# Shaping an antibody against a PD-(D/E)XK nuclease superfamily protein

Our starting design is an antibody Fv whose two chains, VH and VL, sit across loops and helices of a PD-(D/E)XK nuclease superfamily protein.

Starting design: VH: QVQLVQSGAEVKKPGASVKVSCKASGYTSLKYPTEWVRQAPRQGLEWMGEIIEVTGSTRLNQKFKDRVTMTRDTSTSTVYMELSSLRSEDTAVYYCARVDLLDQEEYWGQGTLVTVSS VL: DIVMTQTPLSLSVTPGQPASISCRSSQSLLDSEGTDLLYWYLHKPGQPPQLLIYEASNRFSGVPDRFSGSGSGTDFTLKISRVEAEDVGVYYCMQDLQIPPTFGGGTKVEIK

Target: MDRDILIAHLTTALRAITAPRFYETERGFQGELLVGLQRVIPEDFLPDRVIIEQEYQKRLRVHGLTIRPDIIIHEPFDPSRHRSRRDGNVAVMELKRAATAEKAAADIESLMIMMEVLEYPLAIFVNIASEVTHADVVPAEWRERIICFAVNLRNGEAHVVRSDMV

Numbering runs sequentially along each chain. Binder residues carry VH or VL, and all others belong to the target.

Both chains surround target His63, with VH Glu35 and VL Asp96 hydrogen bonding to it. CDR-H2 rests on a helical patch of Met112, Ile113, Glu116 and Trp142, while acidic side chains in CDR-H3 pair with Arg85 and Arg86. All structures and binding effects here, however plausible, are computed rather than measured. Each variant is compared with the parent, the best design so far.

## 1. VH 55 and 104

Problem: Say we change VH threonine 55 to valine and VH glutamine 104 to isoleucine. Gain, loss, or no real change in binding?

Solution: A predicted gain, and this becomes the parent. VH Thr55 lies against Met112 alone, whereas valine also reaches Glu109 and Ile113. A methyl in place of a hydroxyl plausibly suits this partly hydrophobic patch. VH 104 has no lasting contact in either form, but we cannot separate the two changes.

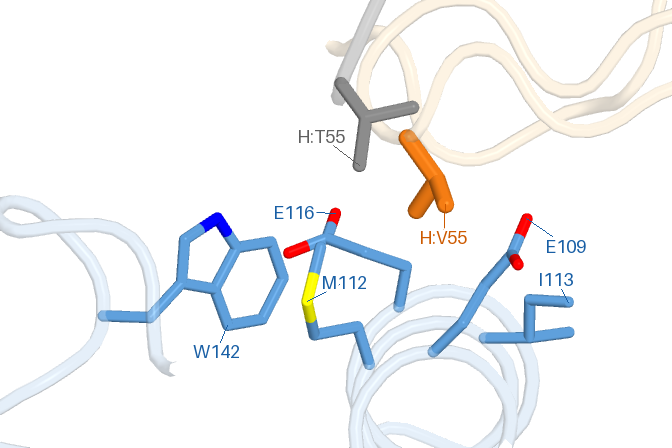
VH threonine 55 to valine, old side chain gray and new orange, with target Met112, Ile113 and their neighbours in blue. Only one of the repeated predictions is pictured each time, with dashes for its possible hydrogen bonds; the description keeps to bonds found in a majority of the models.

## 2. VH 100 and VL 37

Problem: Should we expect VH aspartate 100 to glutamate and VL leucine 37 to tryptophan to leave binding intact, or change it?

Solution: Change it, for the worse, in the prediction. VH 100 keeps its salt bridge to Arg86. VL Leu37 rests against target Arg59, but tryptophan only grazes Gln57 and Arg61, and VH Glu35 loses its hydrogen bond to His63. The bulky ring may shift the fit.

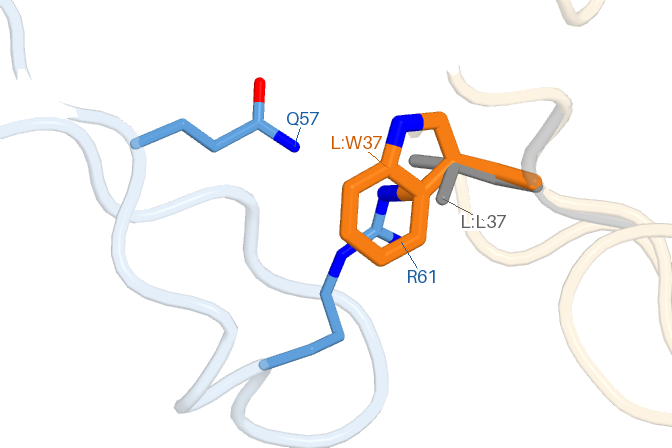
VL leucine 37 to tryptophan near target Gln57 and Arg61, with the old binder laid onto the new pose.

## 3. VH 102 and VL 33

Problem: Does the antibody bind better with VH leucine 102 to isoleucine and VL glutamate 33 to glycine?

Solution: No, predicted binding is about the same, so the parent stays. The isoleucine keeps Arg86 and trades Arg61 for Arg85 and Leu118. VL Glu33 only brushes Gln57 and target Arg59 in this parent, so removing its side chain probably costs little.

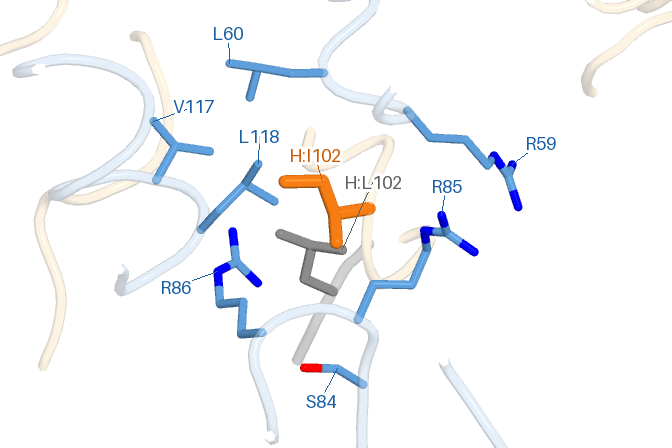
VH leucine 102 to isoleucine beside target Arg85, Arg86 and Leu118.

## 4. VH 55 and VL 99

Problem: Tell me if VH valine 55 to tryptophan, with VL isoleucine 99 to serine, compromises binding.

Solution: Yes, predicted binding suffers badly, and no reliable pose emerges. In the parent, VH Val55 fits against Glu109, Met112 and Ile113, while VL Ile99 skims His63 and Gly64. Tryptophan may be too large for that helical patch, but we have no new contacts to check.

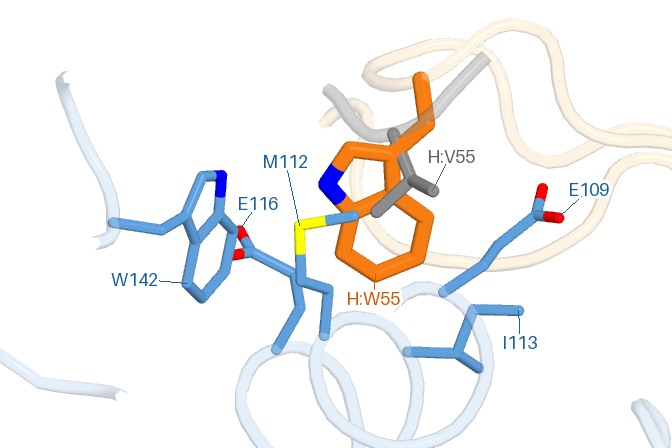
VH valine 55 to tryptophan with target Glu109, Met112 and Ile113.

## 5. VH 35

Problem: Suppose we change only VH glutamate 35 to histidine. Gain, loss, or no real change?

Solution: A predicted loss. Both side chains touch His63 and hydrogen bond to it, so the contacts do not explain the result. Perhaps a negative carboxylate partners the target's imidazole better than a second imidazole does.

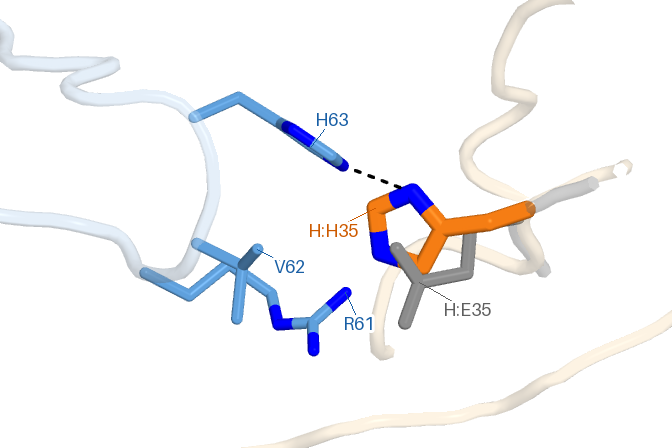
VH glutamate 35 to histidine beside target Arg61, Val62 and His63.

## 6. VH 31, 54, 99 and 101

Problem: In VH, take lysine 31 to arginine, valine 54 to asparagine, valine 99 to lysine and leucine 101 to methionine. Should binding stay intact, or change?

Solution: It is predicted to change for the better, and all four carry forward. VH Arg31 keeps the salt bridge to Glu119 and adds packing against Glu116 and Glu119. VH Asn54 hydrogen bonds to Glu116, which valine's side chain can only touch. VH Met101 settles against Arg61, which leucine merely grazes, and VH 99 makes no stable contact either way. Better pairing with the acidic residues is plausible, though no change is isolated.

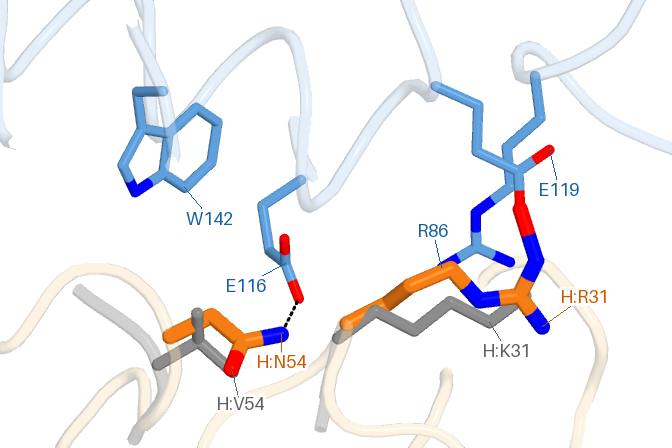
VH lysine 31 to arginine and valine 54 to asparagine near target Glu116 and Glu119.

## 7. VH 35 and 57, VL 32 and 96

Problem: Is binding better with VH glutamate 35 to histidine, VH serine 57 to methionine, VL serine 32 to aspartate and VL aspartate 96 to serine?

Solution: No, it is predicted to be far worse, with no trustworthy pose. All four parent residues make hydrogen bonds: VH Ser57 to Glu109, VL Ser32 to target Arg59, and both acids to His63. Taking two carboxylates from His63 is a likely contributor.

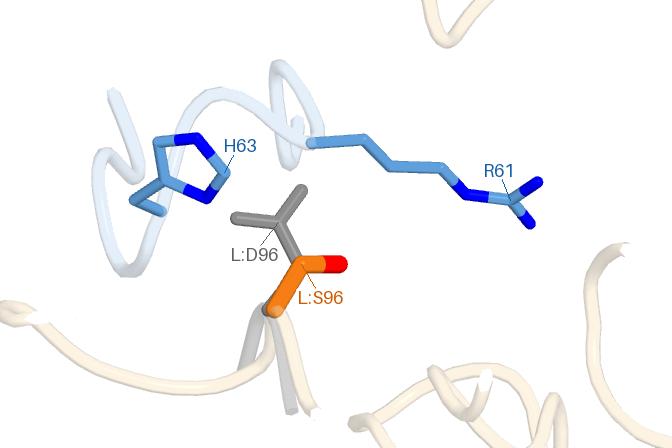
VL aspartate 96 to serine with target Arg61 and His63.

## 8. VH 55 and 100, VL 97 and 98

Problem: Take VH valine 55 to histidine, VH aspartate 100 to tryptophan, VL leucine 97 to threonine and VL glutamine 98 to threonine. Tell me if binding is compromised.

Solution: Yes, severely in the prediction, and the pose is uncertain. VH Asp100's salt bridge to Arg86 becomes impossible, and a polar ring replaces the valine lying against Met112, Ile113, Glu116 and Trp142. The parent's two VL residues only skim His63 and Gly64, so suspicion falls mainly on VH.

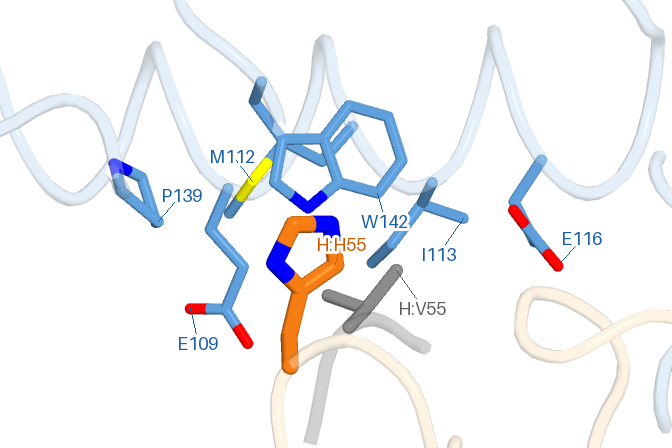
VH valine 55 to histidine near target Met112, Ile113 and Trp142, with the variant laid onto the parent's pose.

## 9. VH 54 and 103

Problem: Say we engineer in VH asparagine 54 to valine and VH aspartate 103 to glutamate. Gain, loss, or no real change?

Solution: A computed loss. VH Glu103 keeps the Arg86 salt bridge and adds a hydrogen bond to Ser84. However, VH Val54 gives up the hydrogen bond to Glu116, and VH Tyr32 loses Leu60 and Val62. These losses may outweigh the new contact.

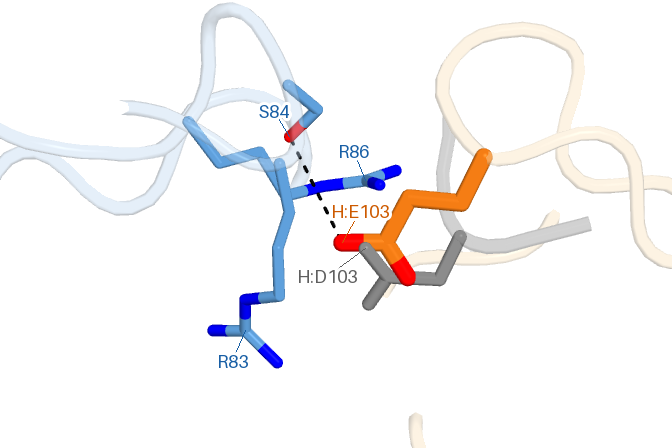
VH aspartate 103 to glutamate beside target Arg83, Ser84 and Arg86.

## 10. VL 37 and 99

Problem: Should VL leucine 37 to tryptophan and VL isoleucine 99 to phenylalanine leave binding intact, or change it?

Solution: Change it, for the worse, as modelled. Tryptophan keeps Arg61 and adds target Arg59, but phenylalanine only brushes His63, losing isoleucine's backbone hydrogen bond there. The larger rings may unseat this target loop.

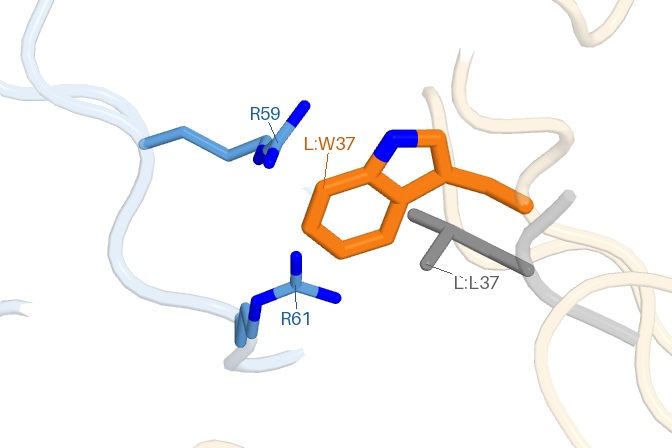
VL leucine 37 to tryptophan beside target Arg59 and Arg61.

## 11. VH 59 and VL 99

Problem: Does the antibody bind better with VH arginine 59 to histidine and VL isoleucine 99 to glutamine?

Solution: No, predicted binding is far worse. VH Arg59 hydrogen bonds to the backbone of Val62 and His63, whereas the shorter histidine makes only glancing contacts. VL Gln99 touches His63 and Gly64 but lacks the parent's backbone bond, and VL Asp96 loses its own to Gly64. Holding this loop by its backbone appears to matter.

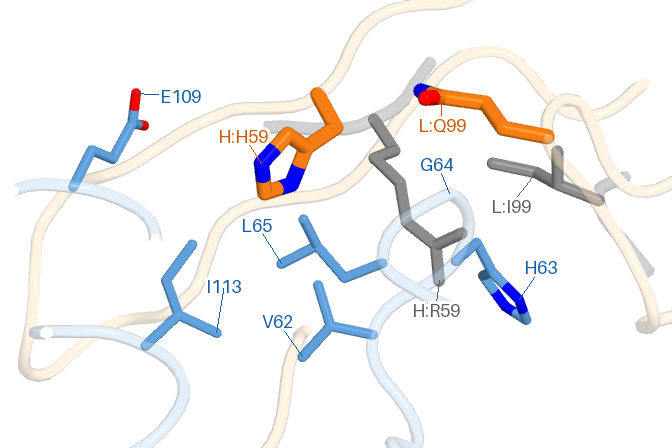
VH arginine 59 to histidine and VL isoleucine 99 to glutamine around target Val62 through Leu65.

## 12. VH 29 and 50

Problem: Tell me if VH serine 29 to glycine, with VH glutamate 50 to leucine, compromises binding.

Solution: It doesn't; predicted binding strengthens, giving a new parent. VH Leu50 gives up glutamate's hydrogen bond to His63 and only grazes Val62 and His63, while VH 29 has no lasting contact either way. Those contacts hardly explain a gain. With VH Glu35 and VL Asp96 already at His63, a third acid may cost more to bury than it returns.

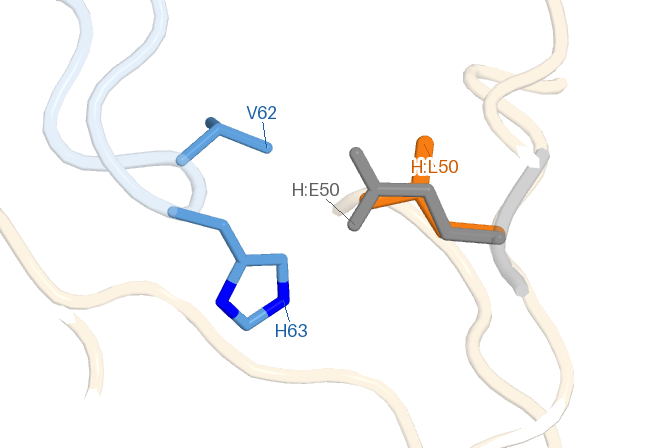
VH glutamate 50 to leucine beside target Val62 and His63.

## 13. VH 33 and 58

Problem: Say we change VH proline 33 to alanine and VH threonine 58 to serine. Gain, loss, or no real change?

Solution: No real change is predicted, and the parent stays. Alanine rests on Val62 as proline does, so either small nonpolar residue seems to serve. Neither residue at VH 58 steadily engages the target.

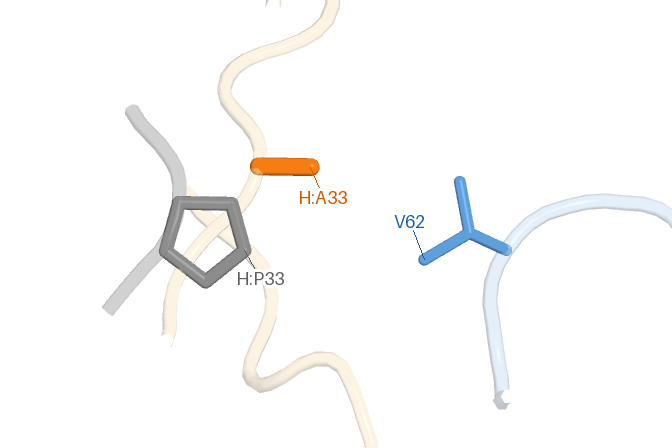
VH proline 33 to alanine beside target Val62.

## 14. VH 33, 50, 54 and 101

Problem: In VH, take proline 33 to alanine, leucine 50 to glutamate, asparagine 54 to valine and methionine 101 to leucine. Do these leave binding intact, or change it?

Solution: They leave predicted binding intact, and none is kept. VH Ala33 still meets Val62, and VH Glu50 regains its bond to His63. VH Val54 trades hydrogen bonds to Glu116 and Trp142 for broader packing. VH Leu101 gains a backbone bond to Arg61 and touches Val62 and Val117. Gains and losses may cancel.

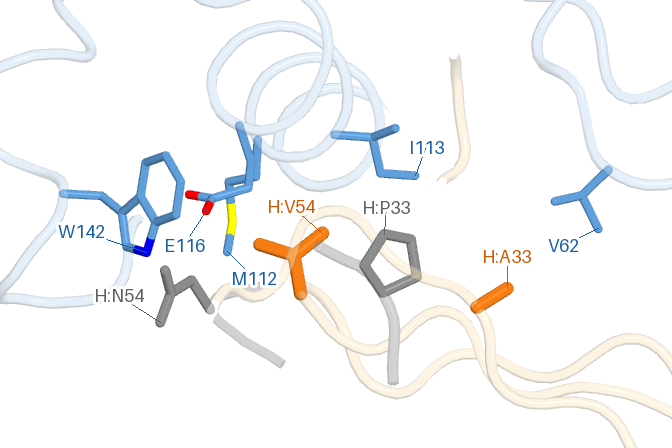
VH asparagine 54 to valine and proline 33 to alanine with target Val62, Ile113, Glu116 and Trp142.

## 15. VH 54, 55, 100 and 101

Problem: Is binding better with the VH changes asparagine 54 to valine, valine 55 to threonine, aspartate 100 to glutamate and methionine 101 to leucine?

Solution: No, it is computed to be worse. VH Val54 again loses its hydrogen bonds. VH Thr55 bonds to Glu109 and keeps Met112 but leaves Ile113, Glu116 and Trp142. VH Glu100 retains Arg86, and VH Leu101 meets Leu60 and Val62. Variant 14 tolerates the same changes at VH 54 and 101, which points tentatively to VH 55 or 100.

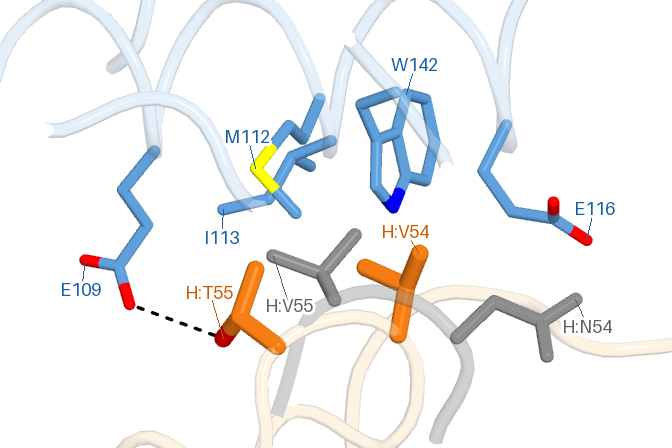
VH valine 55 to threonine and asparagine 54 to valine near target Glu109, Met112, Glu116 and Trp142.

## 16. VH 103

Problem: Tell me if VH aspartate 103 to glutamate, alone, compromises binding.

Solution: It doesn't; it strengthens predicted binding and is kept. Aspartate pairs only with Arg86. Glutamate, one methylene longer, also forms a salt bridge with Arg83 and a hydrogen bond with Ser84, so reach probably explains the gain. This suggests that the loss in variant 9 comes from VH Val54, although the parents differ.

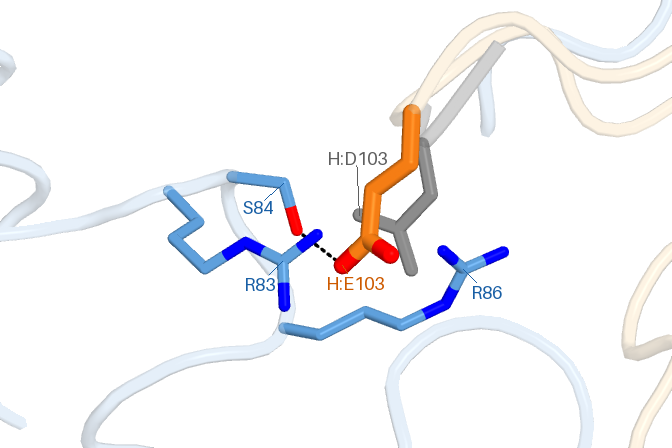
VH aspartate 103 to glutamate with target Arg83, Ser84 and Arg86.

## 17. VH 31, 55, 101 and 103

Problem: Say we make the VH changes arginine 31 to lysine, valine 55 to threonine, methionine 101 to leucine and glutamate 103 to aspartate. Gain, loss, or no real change?

Solution: A large predicted loss, with no dependable pose. In the parent, VH Arg31 pairs with Glu119, VH Val55 covers the helical patch, VH Met101 grazes Arg61, and VH Glu103 links Arg83 and Arg86. Weakening several contacts together may be too much, but we cannot apportion the blame.

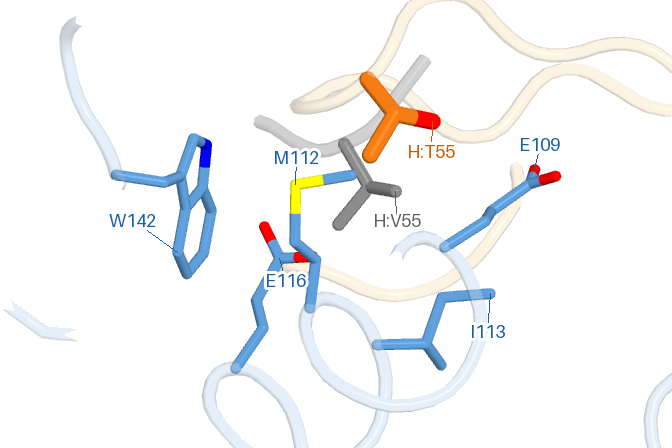
VH valine 55 to threonine with target Met112, Ile113, Glu116 and Trp142.

## What this target wants

Variant 16 is the best design, predicted to bind far better than the start. Its VH carries Gly29, Arg31, Leu50, Asn54, Val55, Lys99, Met101, Glu103 and Ile104, and its VL is unchanged.

Final design: VH: QVQLVQSGAEVKKPGASVKVSCKASGYTGLRYPTEWVRQAPRQGLEWMGLIIENVGSTRLNQKFKDRVTMTRDTSTSTVYMELSSLRSEDTAVYYCARKDMLEIEEYWGQGTLVTVSS VL: DIVMTQTPLSLSVTPGQPASISCRSSQSLLDSEGTDLLYWYLHKPGQPPQLLIYEASNRFSGVPDRFSGSGSGTDFTLKISRVEAEDVGVYYCMQDLQIPPTFGGGTKVEIK

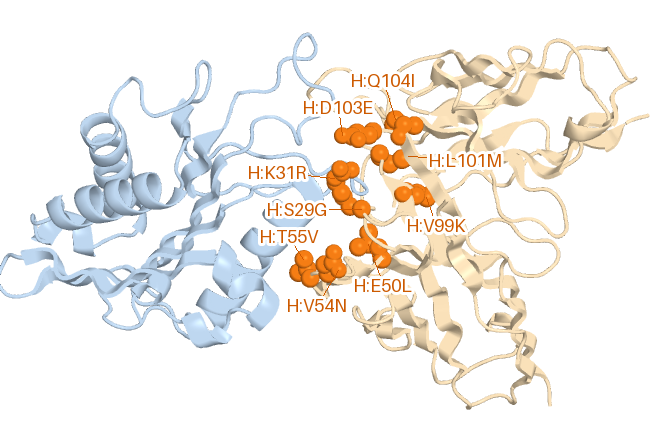
The final complex, target pale blue and binder pale orange, with side chains that differ from the start as orange spheres.

The predictions favor a hold on three regions. At the His63 loop, they favor the carboxylates of VH Glu35 and VL Asp96, supported by the long VH Arg59 and the aliphatic VL Ile99. A third acid at VH 50 appears unnecessary.

On the helical patch, they favor a small hydrophobic residue at VH 55. Polar partners line its acidic edge: VH Ser57 for Glu109, VH Arg31 for nearby Glu119, and VH Asn54 for Glu116, though valine can stand in for that asparagine in one combination.

At the basic loop from Arg83 to Arg86, they favor acids of suitable length: aspartate at VH 100 and the longer glutamate at VH 103.

They disfavor histidine at VH 35, rings at VH 55, tryptophan at VL 37, and changes that loosen the hold on the His63 loop's backbone. Only VH 35 and 103 are tested singly, so the other preferences are inferred from changes made together.